Nanobody variants against a putative bacteriophage-related protein from unclassified Thiomonas

Target sequence: MQHQTAHTDPRALLRKSQIIGGAGQQPLLPIKNTTFYALIQAGKFPAPKKIGRSSFWPAAEVFAAIEKLTAEG

Starting nanobody (VHH), numbered sequentially like the target: EVQLVESGGGVVQPGGSLRLSCAASGSVLSILNSAWYRQAPGKQRELVALINILGTTRSADSVKGRFTISRVNAKDTVYLQMNSLRPEDTALYYCYMRTFSPDGFRSYWGQGTLVTVSS

Backbone model:
């Protein structure tokens, strides 16, 4: 269980594959690609920041969104 | 419209096992939280077990170590594996899901499936 230290840094930037999985990576939020973008469109997940041709998500915003999605209603 | 279809209830002897299933029908993009609740005659409905979108689980103390909630995201299905059943587990078991669908966030309850534990 250890070694998620990079994901506790609020300034870390995450790729989509680190969030929903892909290329053999374990997901932080195990949802389909279409659901991921639907959540962004609905304002329930942060929009990406573009750096060159790549999209990134600030880790602090990703964890805050996941916390809201896991909240019990 | 989403509907929850429960199955797996029945009559079983003490010490036996049952596996409850709950499948969401309709257009669902994601299941955020899923849970099983139960209601015995004359009692209030109580949480049995819950699994969130991350796969983190929580169980009532009375069933801890005996009941396991799990989910198969590809099938929009949640399960309750019930082992070492006791007469006090007799109840109507309800599935609950909080979902994200094309029409937004919604919560759904199943109609219930009866579990009877008797010798």
């Amino acid at each position: 269980m250890q070694h998620q230290t990079a994901h506790t840094d609020p300034r870390a930037l995450l790729r989509k594959s680190q969030i929903i999985g892909g290329a053999g990576q374990q997901p932080l939020l195990p949802i389909k690609n279409t659901t991921f973008y639907a959540l962004i469109q609905a304002g329930k997940f942060p929009a990406p920041k573009k750096i060159g041709r790549s999209s990134f998500w600030p880790a602090a915003e990703v964890f805050a969104a996941i916390e809201k999605l896991t909240a019990e209603g | 419209e989403v509907q929850l279809v429960e199955s797996g209830g029945g009559v079983v002897q003490p010490g036996g096992s049952l596996r409850l299933s709950c499948a969401a029908s309709g257009s669902v993009l994601s299941i955020l939280n899923s849970a099983w609740y139960r209601q015995a005659p004359g009692k209030q409905r109580e949480l049995v077990a819950l699994i969130n979108i991350l796969g983190t689980t929580r169980s009532a103390d009375s069933v801890k170590g005996r009941f396991t909630i799990s989910r198969v995201n590809a099938k929009d299905t949640v399960y309750l594996q019930m082992n070492s059943l006791r007469p006090e587990d007799t109840a109507l078991y309800y599935c609950y899901m909080r979902t994200f669908s094309p029409d937004g966030f919604r919560s759904y309850w199943g109609q219930g499936t009866l579990v009877t534990v008797s010798s």

All structures and binding changes here are computer predictions, not measurements.

1. Should mutating L to Y at position 50 and R to S at position 58, both in CDR2, weaken the starting nanobody's predicted binding? Result: Yes, it should bind worse. Binder L50 rests against target E72, and R58 forms a salt bridge with it. Serine cannot supply that charge, though the variant has no reliable pose to confirm the cause.

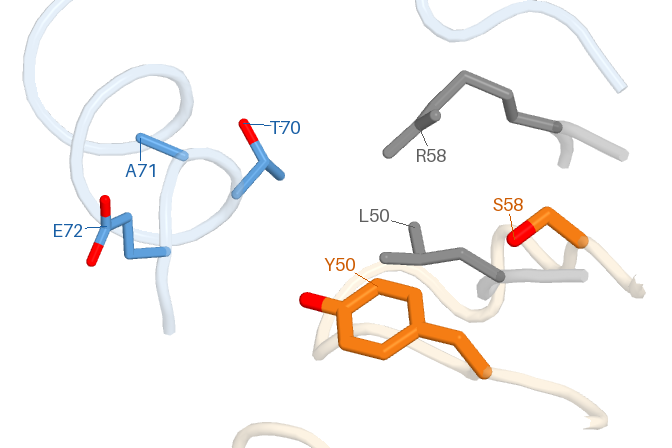
Mutations at binder positions 50 and 58 near target T70, A71 and E72, with old side chains gray, new ones orange and target residues blue. Dashes in these pictures mark polar contacts in a single prediction; only those that persist from model to model count as bonds in the text.

2. True or false: L to F at position 29 (CDR1) with L to P at position 54 (CDR2) costs predicted binding. Result: True, binding is lost. Binder L29 touches target T35 and makes a backbone hydrogen bond to it, while L54 lies against target L29, I66 and T70. Proline may cover that largely hydrophobic patch poorly, but the new pose is uncertain.

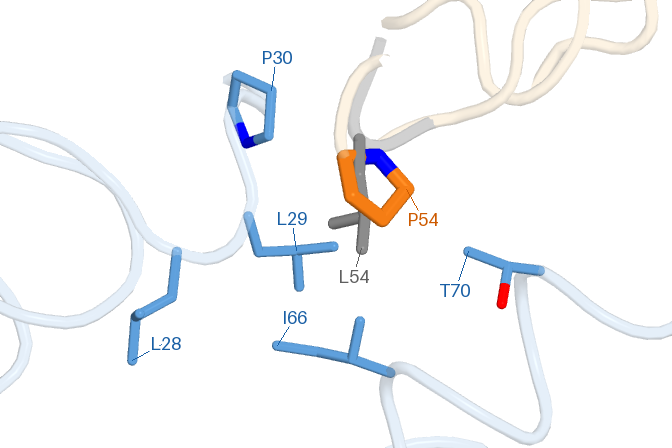
L to P at position 54, near target L29, I66 and T70.

3. Is S to Y at position 30 (CDR1) with L to M at position 54 a predicted upgrade or downgrade? Result: A downgrade. Binder S30 only grazes target I31 and T35. Tyrosine adds bulk there, and methionine replaces branched leucine with a flexible chain. Without a dependable pose, neither can be singled out.

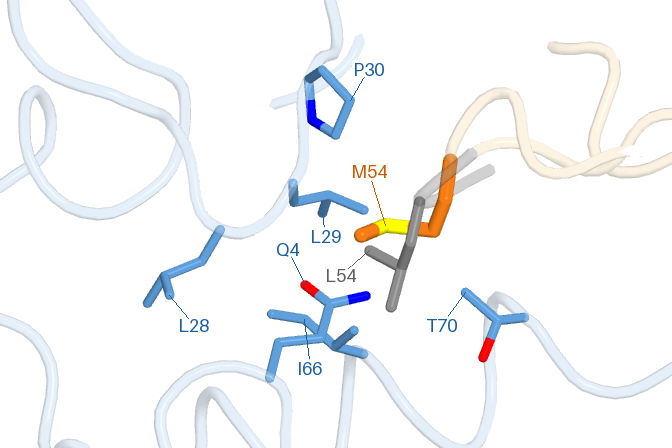
L to M at position 54, near target L29, I66 and T70.

4. Up, down or flat: where does predicted binding go with N to T at position 33 (CDR1) and L to G at position 54? Result: Down. Binder N33 hydrogen-bonds to the backbone of target A71, which shorter threonine may not reach, and glycine has no side chain to replace leucine's packing. The new contacts are unresolved.

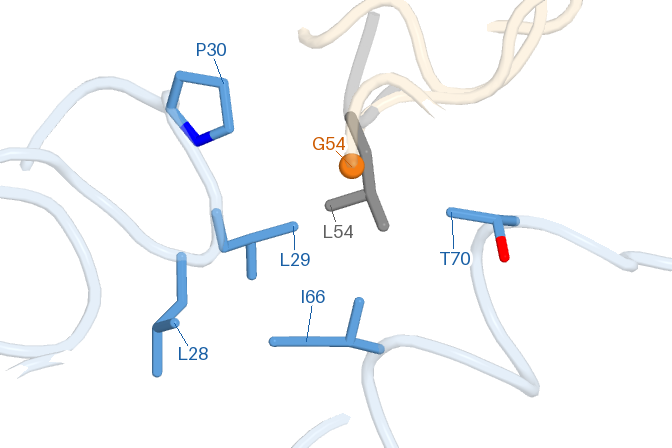
L to G at position 54, near target L29, I66 and T70.

5. Is S to L at position 30 with L to P at position 54 predicted to enhance, reduce or preserve affinity? Result: Affinity-reducing. No trustworthy pose emerges. Proline has now fared badly with two different partners, suggesting that losing binder L54 matters.

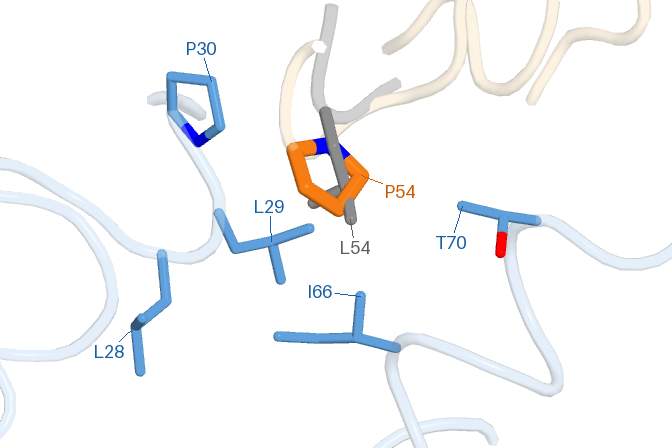
L to P at position 54, near target L29, I66 and T70.

6. Are the CDR1 mutations L to F at position 32 and N to Y at position 33 predicted to be beneficial, detrimental or neutral together? Result: Strongly beneficial, and this becomes the working design. Binder L32 only brushes target L69, whereas F32 packs against T35, L39 and L69. Y33 trades the hydrogen bond to target A71 for packing on E72. Binder S30 gains a hydrogen bond to target T35, while N52 loses target T70 and I53 loses target L29. The broader aromatic surfaces plausibly outweigh those losses.

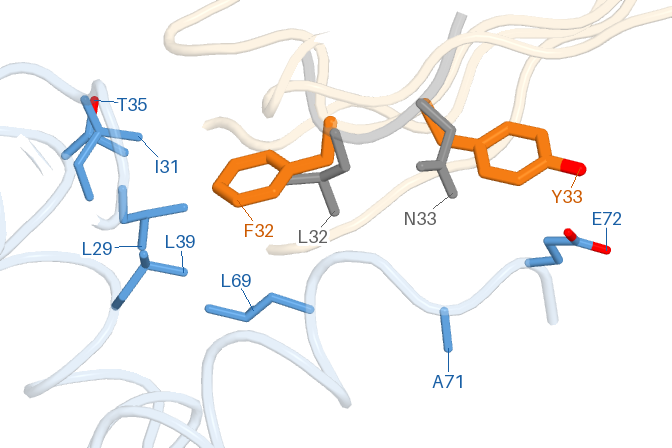
Mutations at positions 32 and 33, near target T35, L39, L69 and E72.

7. Should F to Y at position 32 with R to Y at position 58 bind worse than the working design? Result: Yes, it is predicted to bind far worse, with no reliable pose. A polar hydroxyl may be unwelcome beside target L39 and L69, and tyrosine at 58 cannot form the salt bridge to target E72.

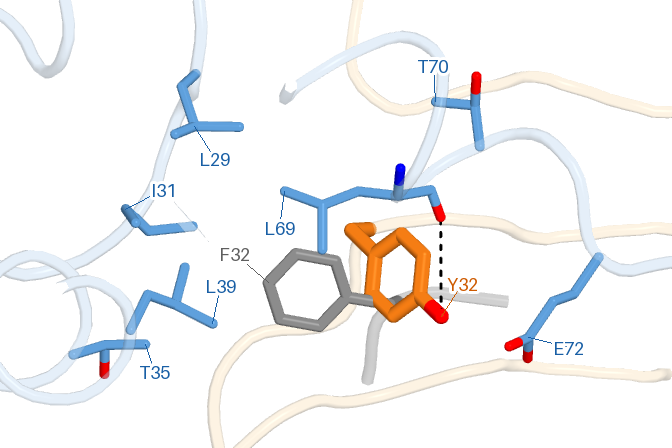
F to Y at position 32, near target T35, L39 and L69.

8. True or false: V to G at position 28 (CDR1) with T to I at position 99 (CDR3) costs predicted binding. Result: False; it gains binding and becomes the working design. Neither position touches the target steadily, before or after. Binder N52 regains target T70 and F105 loses target L39, but these contacts do not clearly explain the gain.

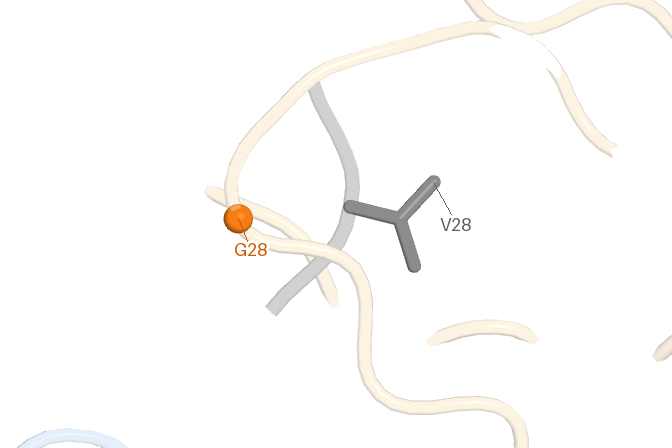
V to G at position 28, with no target residue close enough to draw.

9. Is S to T at position 30 with F to W at position 105 (CDR3) a predicted upgrade or downgrade? Result: An upgrade, and the new working design. Binder T30 keeps the hydrogen bond to target T35 and adds packing there, probably through its methyl group. W105 meets target K44 and L69 as phenylalanine does, with a larger ring. Either mutation could contribute.

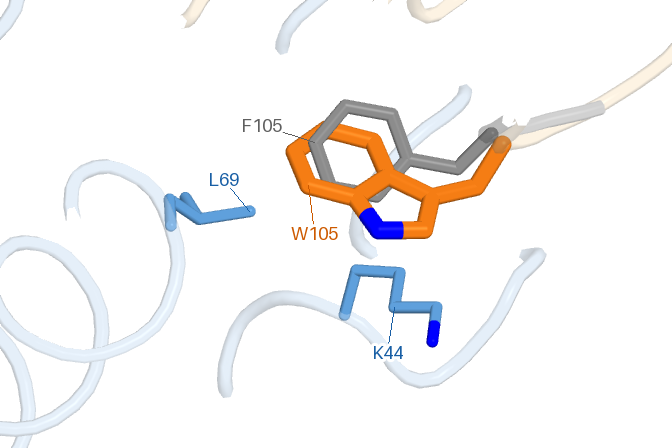
F to W at position 105, near target K44 and L69.

10. Up, down or flat: where does predicted binding go with T to N at position 56 (CDR2) and W to M at position 105? Result: Flat, so the working design stays. Binder position 56 makes no steady contact either way. M105 only skims target L39, K44 and L69, but a new hydrogen bond from binder R98 to the backbone of target L69 may offset the lost packing.

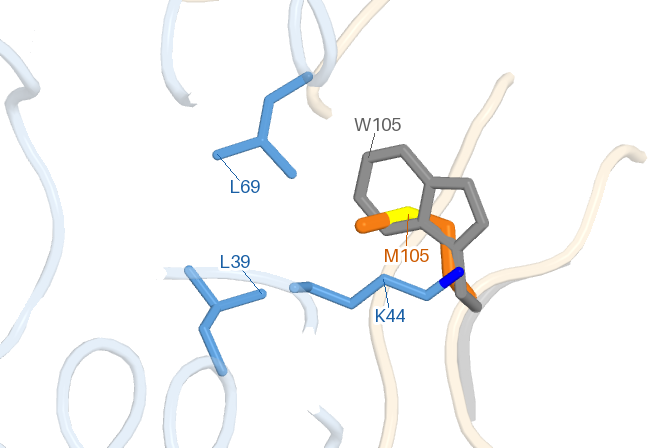
W to M at position 105, near target L39, K44 and L69.

11. Is N to D at position 52 (CDR2) with W to Y at position 105 predicted to enhance, reduce or preserve affinity? Result: Sharply affinity-reducing. The pose shifts: binder position 52 leaves target T70, position 105 leaves K44 and L69, and Y33 loses A71. Aspartate's negative charge may be ill-suited to the neighborhood of target E72, though its effect is not isolated.

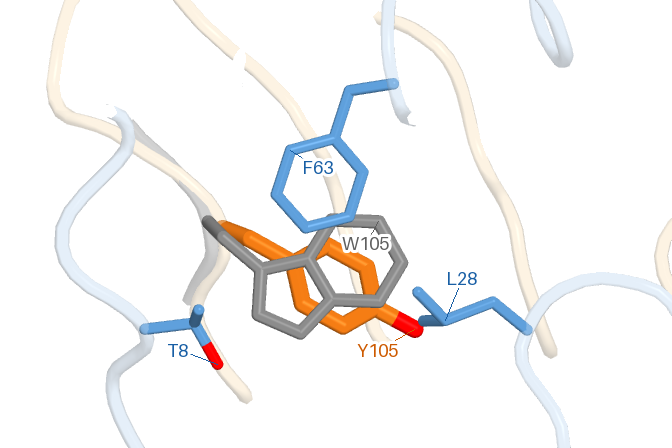
W to Y at position 105, with the old binder laid onto the new pose, near target T8, L28 and F63.

12. Are N to R at position 52 and I to Y at position 53, both in CDR2, predicted to be beneficial, detrimental or neutral together? Result: Highly detrimental. In the working design, binder N52 rests on target T70 and I53 on target P30. Two larger side chains may crowd these sites, but no dependable pose shows it.

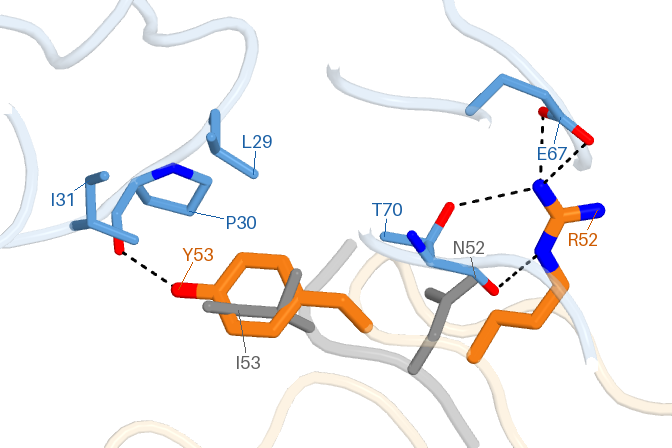
Mutations at positions 52 and 53, near target P30, I31 and T70.

13. Should F to P at position 32 with Y to N at position 33 weaken predicted binding? Result: Yes, greatly, and the pose is uncertain. In the working design, binder F32 covers target I31, L39 and L69, and Y33 covers A71 and E72. Removing both rings probably forfeits much of this packing, and proline may distort the loop.

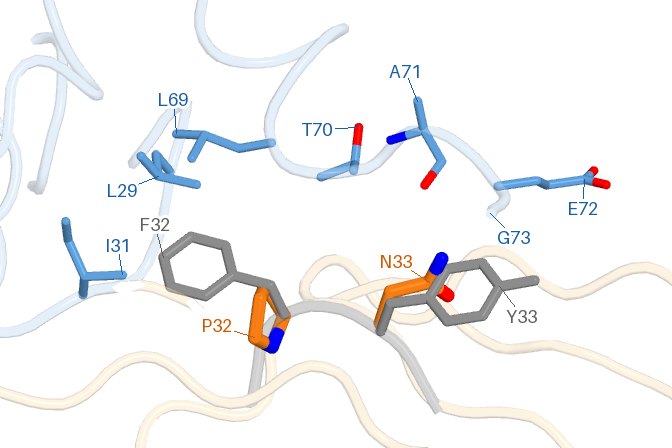
Mutations at positions 32 and 33, laid onto the earlier design's pose, near target I31, L69, A71 and E72.

14. True or false: T to Y at position 30 with L to Y at position 54 costs predicted binding. Result: True, and heavily. Binder Y30 hydrogen-bonds to the backbone of target P30 and contacts I31, K32 and T35, but loses the hydrogen bond to T35. Y54 bonds to the backbone of target L28 and touches P30 and T70, giving up L29 and I66. Binder Y33 and Y96 reach target G73, while F32 loses L39, Y33 loses A71 and N52 loses T70. The new contacts apparently cannot replace the hydrophobic fit.

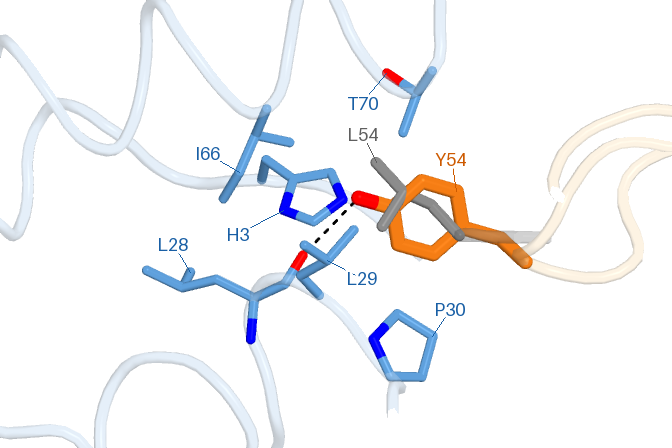
L to Y at position 54, near target L28, L29, P30, I66 and T70.

15. Is F to I at position 32 with W to M at position 105 a predicted upgrade or downgrade? Result: A large downgrade. Binder I32 keeps only target L69, and M105 only K44. Binder I53 gains target L29 and I31, while Y33 loses A71. Since M105 is tolerated in variant 10, losing the ring at 32 is the likelier cause.

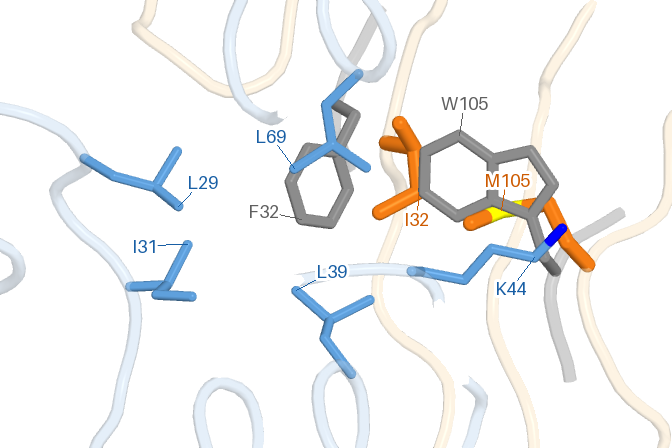
Mutations at positions 32 and 105, near target I31, L39, K44 and L69.

16. Up, down or flat: where does predicted binding go with L to P at position 54 and R to L at position 58? Result: Far down, with no trustworthy pose. The pair probably sacrifices both the packing on target L29, I66 and T70 and the salt bridge to E72.

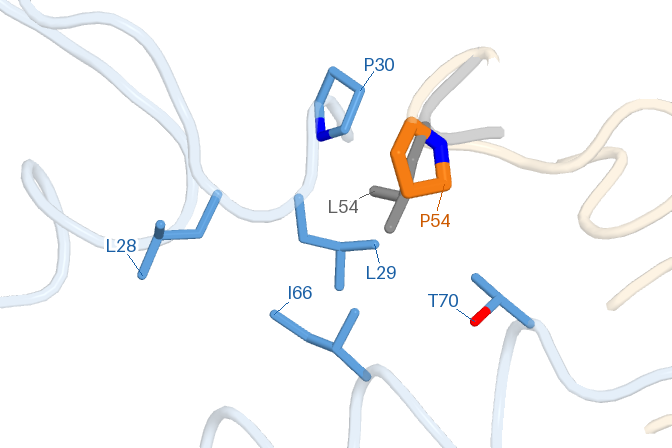
L to P at position 54, laid onto the earlier design's pose, near target L29, I66 and T70.

17. Is N to S at position 52 with R to K at position 58 predicted to enhance, reduce or preserve affinity? Result: Affinity-reducing. Smaller binder S52 hardly reaches target T70, and K58 makes no steady contact. Positive charge alone seems insufficient for target E72, which may need arginine's reach and forked end.

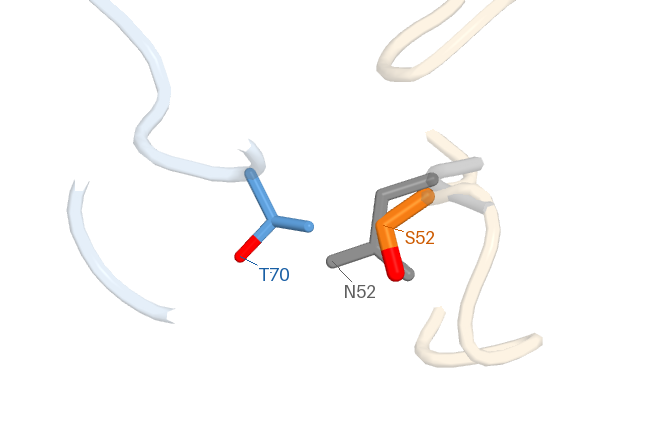
N to S at position 52, near target T70.

The best design is variant 9, which includes the mutations of variants 6 and 8. It has a confidently modelled interface and is predicted to bind far better than the start.

Final sequence: EVQLVESGGGVVQPGGSLRLSCAASGSGLTIFYSAWYRQAPGKQRELVALINILGTTRSADSVKGRFTISRVNAKDTVYLQMNSLRPEDTALYYCYMRIFSPDGWRSYWGQGTLVTVSS

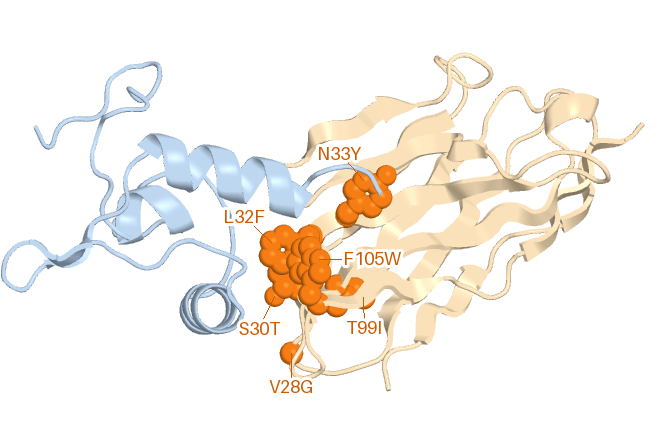
The final complex, with the target pale blue, the binder pale orange and side chains that differ from the start as orange spheres.

The predictions favor hydrophobic coverage of this target: binder F32 on target I31, L39 and L69; L54 on target L29, I66 and T70; I53 on target P30; and F100, never varied, on target T35, A38, L39 and A42. Binder W105 suits target K44 and L69, although methionine is tolerated in one pairing.

For polar contacts, they favor small, hydroxyl-bearing T30 against target T35 and neutral N52 against target T70. At the target's C-terminal end, binder Y33 and L50 supply packing, R58 pairs with E72, and R98 hydrogen-bonds to the backbone of A71.

The predictions argue against replacing binder F32, N52, L54 or R58, or placing a bulky residue at 30. Because mutations come in pairs, these preferences are inferred from recurring patterns.